The target is a bacterial DUF3224 family protein.

Target sequence: MQASGTFDITLTPQQDAQPWGRQRLEKVFHGPLDGVSQGEMLAVRTATKGSAGYVALEQVTATLDGRKGMFFLQHSGLMDKGTPTLTVNVVPDSGTGELQGLKGTMTINMEGGKHAYTFSYSLP

Starting nanobody, numbered sequentially along the chain: QVQLVETGGGLVQPGGSLRLSCTASGFIFILGEITWYRQAPGKQRELVAVIDSIRGRTNYTDSVRGRFTISRDNTKNMVYLQMNSLKPEDTAVYYCNVDDNDSWGQGTQVTVSS

Structure prediction before any mutation:
């Protein structure tokens, strides 16, 4: 199954003294995935321009194609001299309510200032 | 791959203010370093201000320090250059760039004249 739509995102840097940056993550999802999320992002830039990495976890509370529940998404993102690679996966067995047994992956398109998602998922 | 669009330039009197905007597409707003440059006629492009997207740390060339402020709006994929107390020597085409890549936008003209 696939669900595609848009999202709004707010990233809020947190004050701490670690060698990495930490940001609070908040999203509003629009479309077949309709809801909100909150989470945290950890990131580092290197001395090489365009090379960086991040990880994130976010809890989504939403309706997905008419089914209500919560689940977690895990992000792993790298930028290698300007070339990005991103994975976004449903944390196994994190689905609740009508989303129990949810599995899936999400792709994100941020071209042209867009925030678009395509969620490829399955339910039992 | 990266597209950069500069806006907000114009004609302003000495002592006036303008706010320039930079919209960048792609993943770079999460992890990139965004830099404003300017180029006056017959001169080389020079660095004006820089912001690190992850921590929000900023730096400026000496001639604009205290007058210009670079900032980021997380919700709009925008980086701004607030330019206050403008002088005729600030007249230039202003460009934004991400991680000093070779691809440049069209820029936005700032003219400070009475």
């Amino acid at each position: 199954m696939q669900a595609s739509g848009t999202f709004d995102i707010t990233l809020t840097p947190q004050q701490d003294a670690q060698p990495w940056g930490r940001q609070r993550l908040e999203k509003v999802f629009h479309g077949p995935l309709d809801g909100v999320s909150q989470g945290e992002m950890l990131a580092v830039r290197t001395a090489t321009k365009g090379s960086a990495g991040y990880v994130a976890l976010e809890q989504v509370t939403a309706t997905l194609d008419g089914r209500k529940g919560m689940f977690f998404l895990q992000h792993s993102g790298l930028m290698d001299k300007g070339t990005p690679t991103l994975t976004v996966n449903v944390v196994p067995d994190s689905g609740t309510g009508e989303l129990q047994g949810l599995k899936g992956t999400m792709t994100i398109n941020m071209e042209g200032g867009k925030h678009a998602y395509t969620f490829s998922y399955s339910l039992p | 791959q990266v597209q950069l669009v500069e806006t907000g330039g114009g004609l302003v009197q000495p002592g006036g203010s303008l706010r320039l905007s930079c919209t960048a597409s792609g993943f770079i707003f999460i992890l990139g370093e965004i830099t404003w440059y300017r180029q006056a006629p017959g001169k080389q492009r020079e660095l004006v201000a820089v912001i690190d997207s992850i921590r929000g740390r900023t730096n400026y060339t000496d001639s604009v320090r205290g007058r210009f402020t670079i900032s980021r709006d997380n919700t709009k994929n925008m980086v701004y250059l607030q330019m206050n107390s403008l002088k005729p020597e600030d007249t230039a085409v202003y460009y934004c760039n991400v991680d000093d890549n070779d691809s440049w936008g069209q820029g936005t003209q700032v003219t400070v004249s009475s």

All structures and binding changes here are computed predictions, not measurements.

When you put L31Y, E33W and R55L into the binder, predicted affinity for the target falls. In the starting design, Leu31 in CDR1 packs against the target's Ala52, Tyr54 and Met79, Glu33 forms a salt bridge with target Lys49, and Arg55 in CDR2 hydrogen-bonds to the backbone of the target's Gln18–Trp20 loop. The variant has no reliable pose, so the cause is unclear, and the starting design remains the current lead.

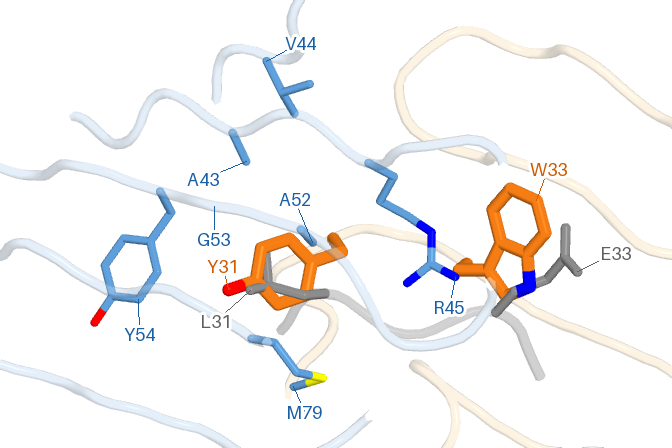
L31Y and E33W near target Arg45, Ala52, Tyr54 and Met79, with old side chains gray, new ones orange and target residues blue. The close-ups each come from a single predicted structure, whose polar contacts are dashed; the text goes by what most predictions agree on, which may be fewer bonds.

Relative to the current lead, the CDR1 swaps F27Y, I28W and F29L make the predicted interaction stronger. Ile28 reached only the target's Met79, whereas Trp28 spreads across Tyr54, Gly77, Met79, Pro84, Leu86 and Met110. Binder residue 27 leaves target Pro84 and Leu86 to hydrogen-bond with the backbone of Gly50, and residue 29 makes no lasting contact either way. A broad ring suits this greasy patch, though the gain belongs to the swaps as a group. All three carry forward.

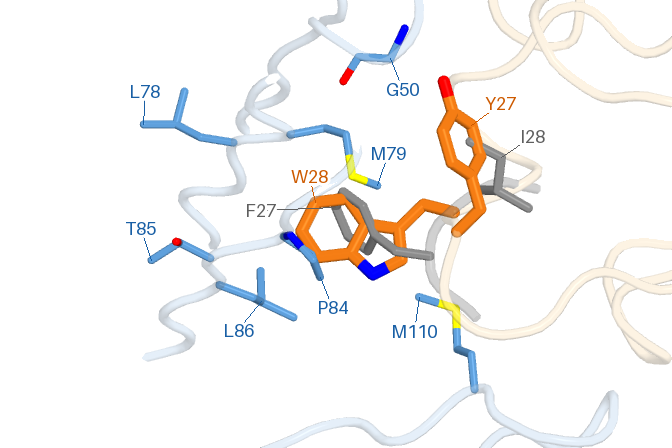
I28W and F27Y beside target Gly50, Met79, Pro84, Leu86 and Met110.

Y27F, W28F and G32A: a worse predicted binder. The smaller Phe28 keeps only Met79 and Pro84 from that target patch. Phe27 gives up the bond to target Gly50 and moves onto Pro84, Leu86 and Met110, while Ala32, like the glycine before it, only grazes target Arg45. The phenylalanines may be a poor substitute for the tyrosine and tryptophan pair.

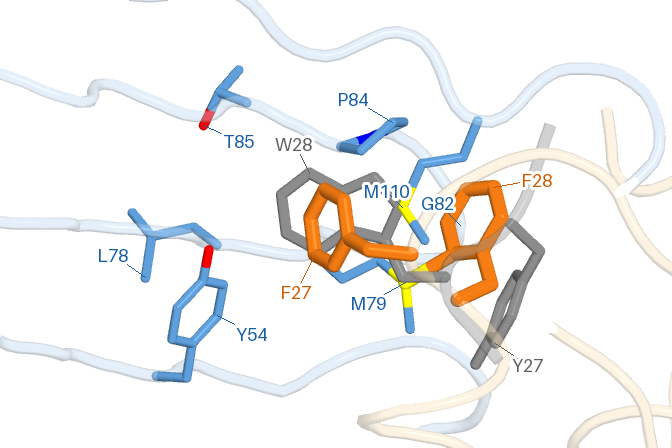
W28F and Y27F near target Tyr54, Met79, Pro84 and Met110.

With L31I in the current lead, affinity is expected to fall. The binder's Ile31 keeps the backbone hydrogen bond to target Arg45 but loses leucine's packing on Ala52 and Tyr54. In CDR2, Ser53 and Ile54 also lose their backbone bonds to target Gln23. Isoleucine is just as greasy but branches closer to the backbone, so shape seems to matter here.

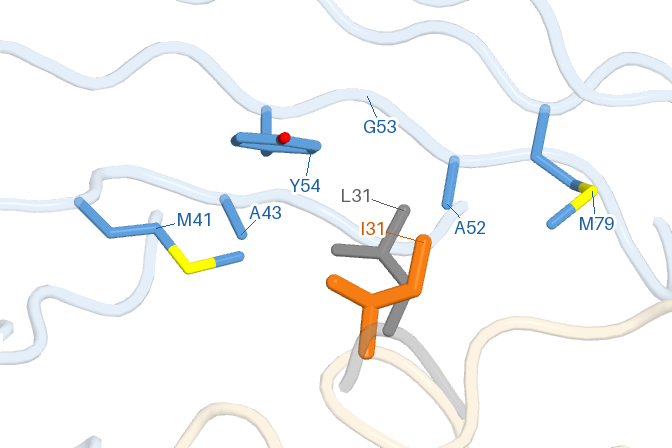
L31I beside target Ala52, Gly53 and Tyr54.

Compared with the current lead, Y27F alone weakens the modelled interaction. Without its hydroxyl, the binder's ring leaves target Gly50 and settles on Tyr54, Leu86 and Met110. Its neighbor Trp28 loses the target's Tyr54, Gly77 and Leu86, which suggests that the two rings now compete for one surface.

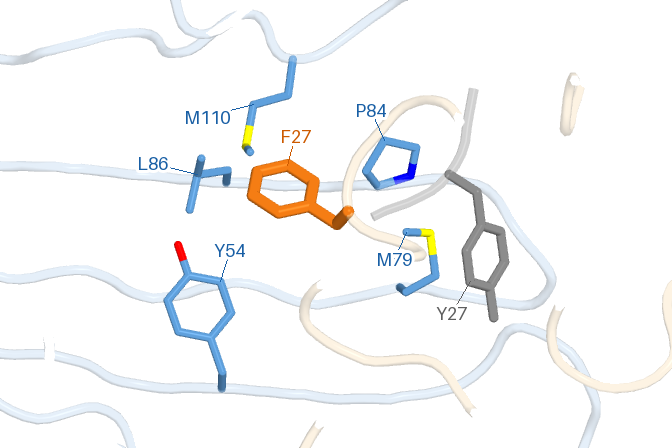
Y27F near target Tyr54, Leu86 and Met110, with the old binder laid onto the new pose.

G32D: weaker predicted binding. An acid near the target's Arg45 could in principle form a salt bridge, but the binder's Asp32 only brushes that residue and Met79. Meanwhile, Tyr27 stops packing on target Gly50, and Trp28 lets go of target Met79 and Pro84. Replacing a flexible glycine may unsettle CDR1 with nothing gained in return.

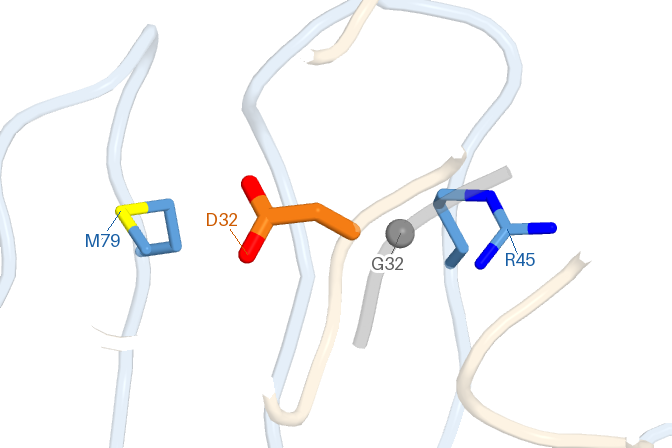
G32D beside target Arg45 and Met79.

When you put L31K, D52E and I54D into the binder, predicted affinity falls sharply. In the current lead, Leu31 rests on the target's Ala52 and Tyr54, Asp52 pairs with target Arg45, and Ile54 lies over target Gly21, Ala43, Val44 and Arg45. The variant cannot be placed with confidence. Burying charges where hydrophobic side chains sat is a plausible cost, though no single swap can be blamed.

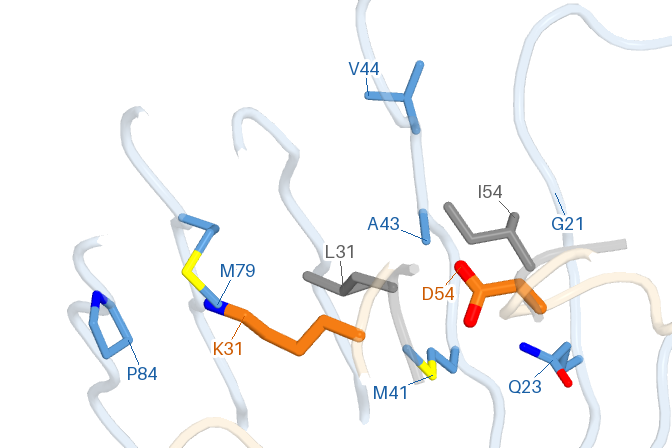
L31K and I54D near target Gly21, Ala43, Val44 and Met79, with the variant laid onto the earlier design's pose.

Against the current lead, I30Q makes the computed interaction weaker. The binder's Ile30 packs on target Leu11 and Met41, but Gln30 keeps only Leu11, and the CDR2 backbone bonds to target Gln23 disappear. A polar amide is probably a poor match for these two oily side chains.

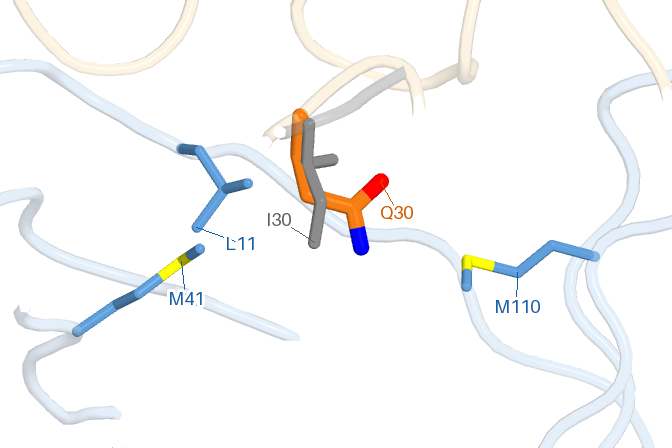
I30Q beside target Leu11, Met41 and Met110.

G26T: a better predicted binder. The CDR1 residue itself does little, skimming target Gly82 as glycine and Met110 as threonine. The bigger change is next door, where the binder's Tyr27 leaves target Gly50, hydrogen-bonds to Tyr54, and packs on Tyr54 and Ile108. Threonine restricts the backbone more than glycine does and may steer the loop into this arrangement. This design becomes the current lead.

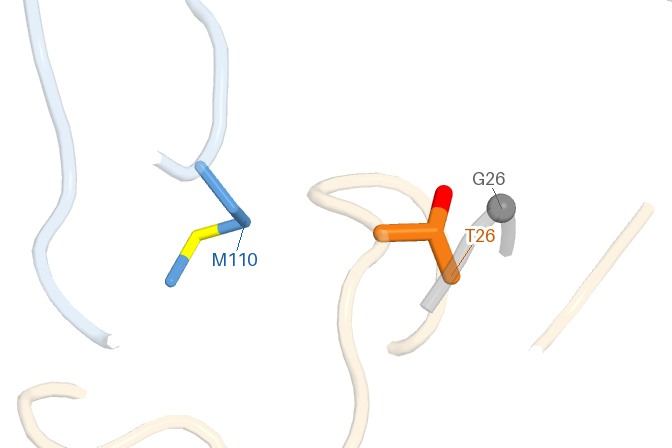
G26T near target Met110, with the old binder laid onto the new pose.

Put T26W, E33Y and S53T into the binder, and expected affinity drops. Trp26 takes up the target's Tyr54, Leu86 and Met110, apparently displacing the binder's Tyr27, which loses Tyr54 and Ile108. Tyr33 packs on target Arg45 but cannot keep the salt bridge that Glu33 makes with it in the current lead. Thr53 preserves the backbone bond to target Gln23. The new packing seems not to repay what is lost.

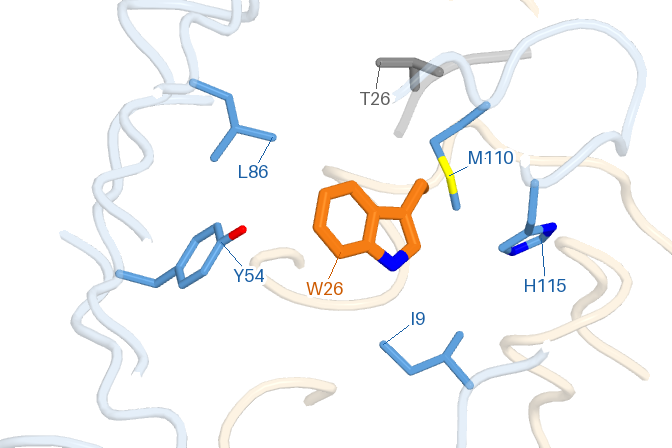
T26W beside target Tyr54, Leu86 and Met110, with the old binder laid onto the new pose.

Relative to the current lead, I30R makes the predicted interaction much weaker. The binder's Arg30 finds a hydrogen bond to target His115 but abandons isoleucine's packing on Leu11, Met41 and Tyr54. Tyr27 also slips off target Tyr54 and Ile108, returning to Gly50. As with glutamine, a polar side chain appears ill suited to this hydrophobic spot.

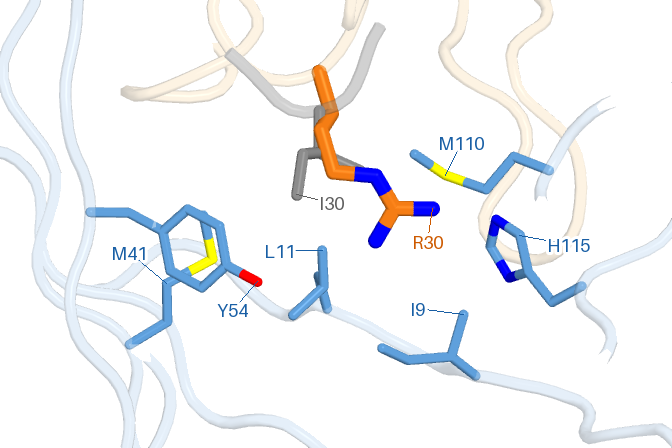
I30R among target Leu11, Met41, Tyr54 and His115.

D100G: a worse binder in the prediction. Asp100 in CDR3 makes a backbone hydrogen bond to the target's Lys49, whereas Gly100 hardly meets Lys49 or Gly50. The binder's Asp99 gains a bond to the target Gly50 backbone, but Glu33 loses its salt bridge with target Arg45. Glycine may loosen the loop, and it removes a negative charge near a basic part of the target.

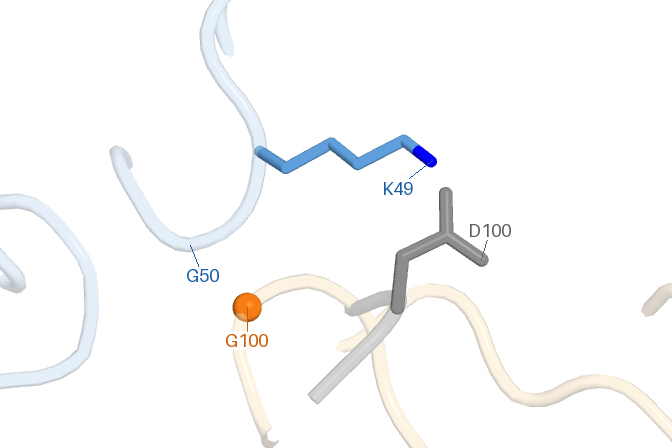
D100G near target Lys49 and Gly50, with the old binder laid onto the new pose.

When T26I, Y27R and I30F go into the binder, modelled affinity falls steeply. Ile26 makes no stable contact, and Phe30 covers the same target residues as isoleucine did. Arg27 only grazes target Met79 and Gly82, giving up tyrosine's place against Tyr54, Leu86, Ile108 and His115. That vacated site is the most visible loss, although these swaps are not tested separately.

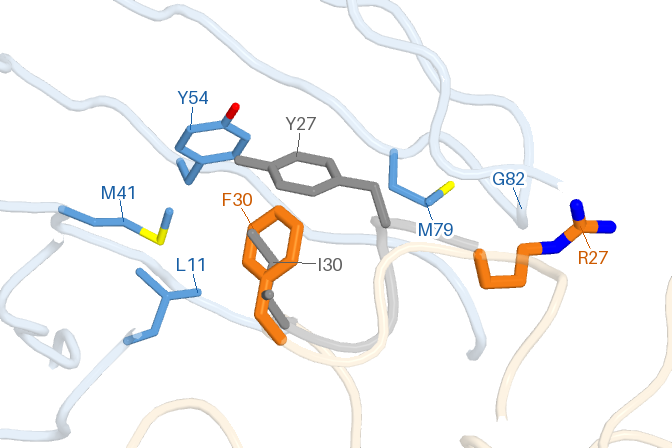
Y27R and I30F near target Leu11, Met41, Tyr54 and Met79, with the old binder laid onto the new pose.

Compared with the current lead, Y27F, L31F and G56D greatly weaken the predicted interaction. The binder's Phe27 lacks the hydrogen bond to target Tyr54 and packs on Leu86 and Met110. Phe31 still touches target Tyr54 but loses Ala52, Gly53 and the backbone bond to Arg45, perhaps because the ring fits poorly in leucine's space. In CDR2, Asp56 gains packing on target Pro13, evidently too little to compensate.

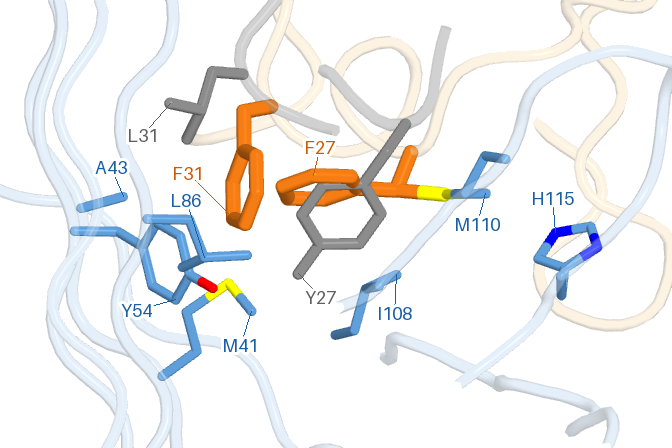
Y27F and L31F near target Tyr54, Leu86, Ile108 and Met110.

L31N: a far worse predicted binder. Asparagine is close to leucine in size but puts a polar amide where the binder packs on target Ala52, Gly53 and Tyr54. No dependable pose emerges, so the new contacts are unknown. Taken with the isoleucine result, this suggests the site needs both leucine's shape and its hydrophobicity.

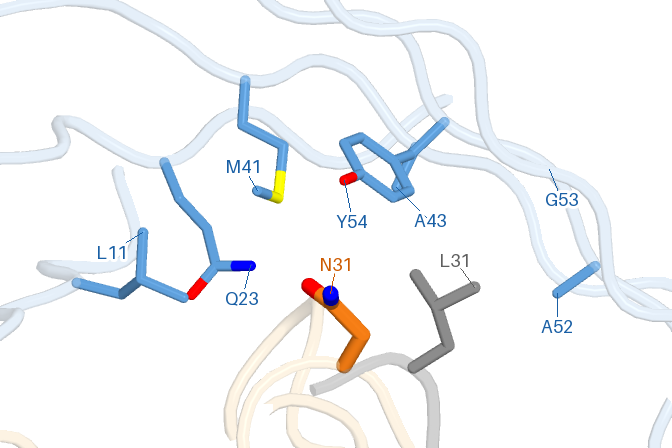
L31N beside target Ala52, Gly53 and Tyr54.

When you put Y27F into the current lead, now with Thr26 alongside, predicted affinity falls. The binder's Phe27 still packs on target Tyr54 but loses the hydrogen bond to it, along with the contacts to Leu86, Ile108 and His115. In the framework, Asn74 and Thr75 also lose packing on the target's Asp8, Ile9 and Leu11. The hydroxyl appears to help position the ring in both loop arrangements.

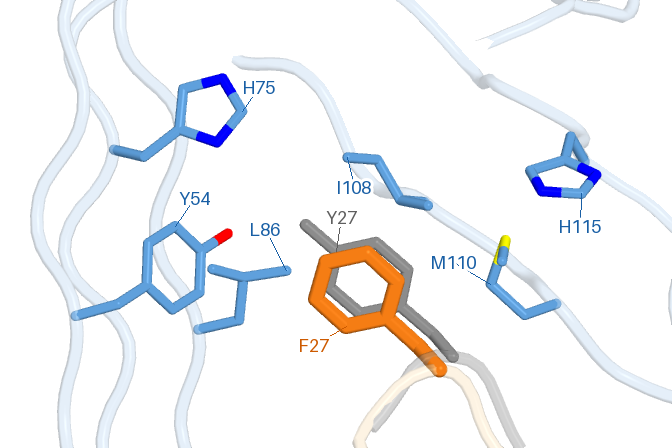
Y27F among target Tyr54, Leu86, Ile108 and His115.

The best design overall carries G26T, F27Y, I28W and F29L. It is predicted to bind far better than the start, with moderate confidence in the modelled interface.

Final sequence: QVQLVETGGGLVQPGGSLRLSCTASTYWLILGEITWYRQAPGKQRELVAVIDSIRGRTNYTDSVRGRFTISRDNTKNMVYLQMNSLKPEDTAVYYCNVDDNDSWGQGTQVTVSS

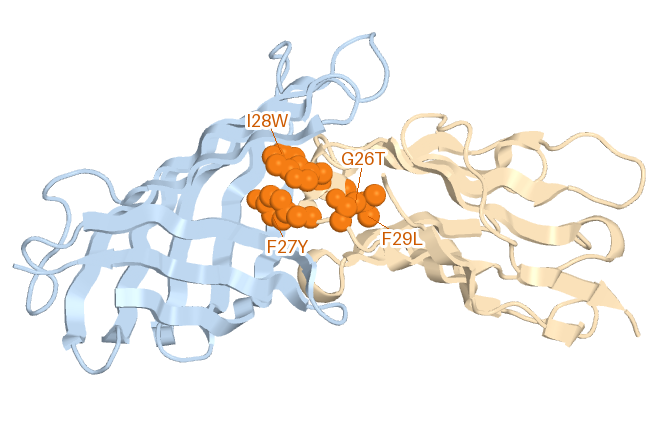
The whole final complex, with the target pale blue, the binder pale orange and the side chains that differ from the start as orange spheres.

For this target, the predictions favor a hydrophobic CDR1 gathered around the target's Tyr54. Binder position 27 wants a tyrosine, which hydrogen-bonds to that residue, and tryptophan at 28 covers the patch around target Met79, Pro84 and Leu86. Position 30 needs a greasy side chain against target Leu11 and Met41, and 31 prefers leucine over the other residues tried. Threonine at 26 seems to help indirectly, by arranging the loop.

Around that core, the favored design keeps Glu33 and Asp52 paired with target Arg45, Ile54 on target Ala43 and Val44, and Arg55 bonded to the target's Gln18–Trp20 loop, though these positions are only changed in combination. Binder Asp100 holds target Lys49, and framework Asn74 and Thr75 lie along the target's Asp8–Leu11 strand. The predictions argue against polar or charged side chains at binder positions 30 and 31, removing the hydroxyl at 27, an acid at 32 and glycine at 100. They also suggest caution with extra rings that could crowd Tyr27 or Trp28 out of place.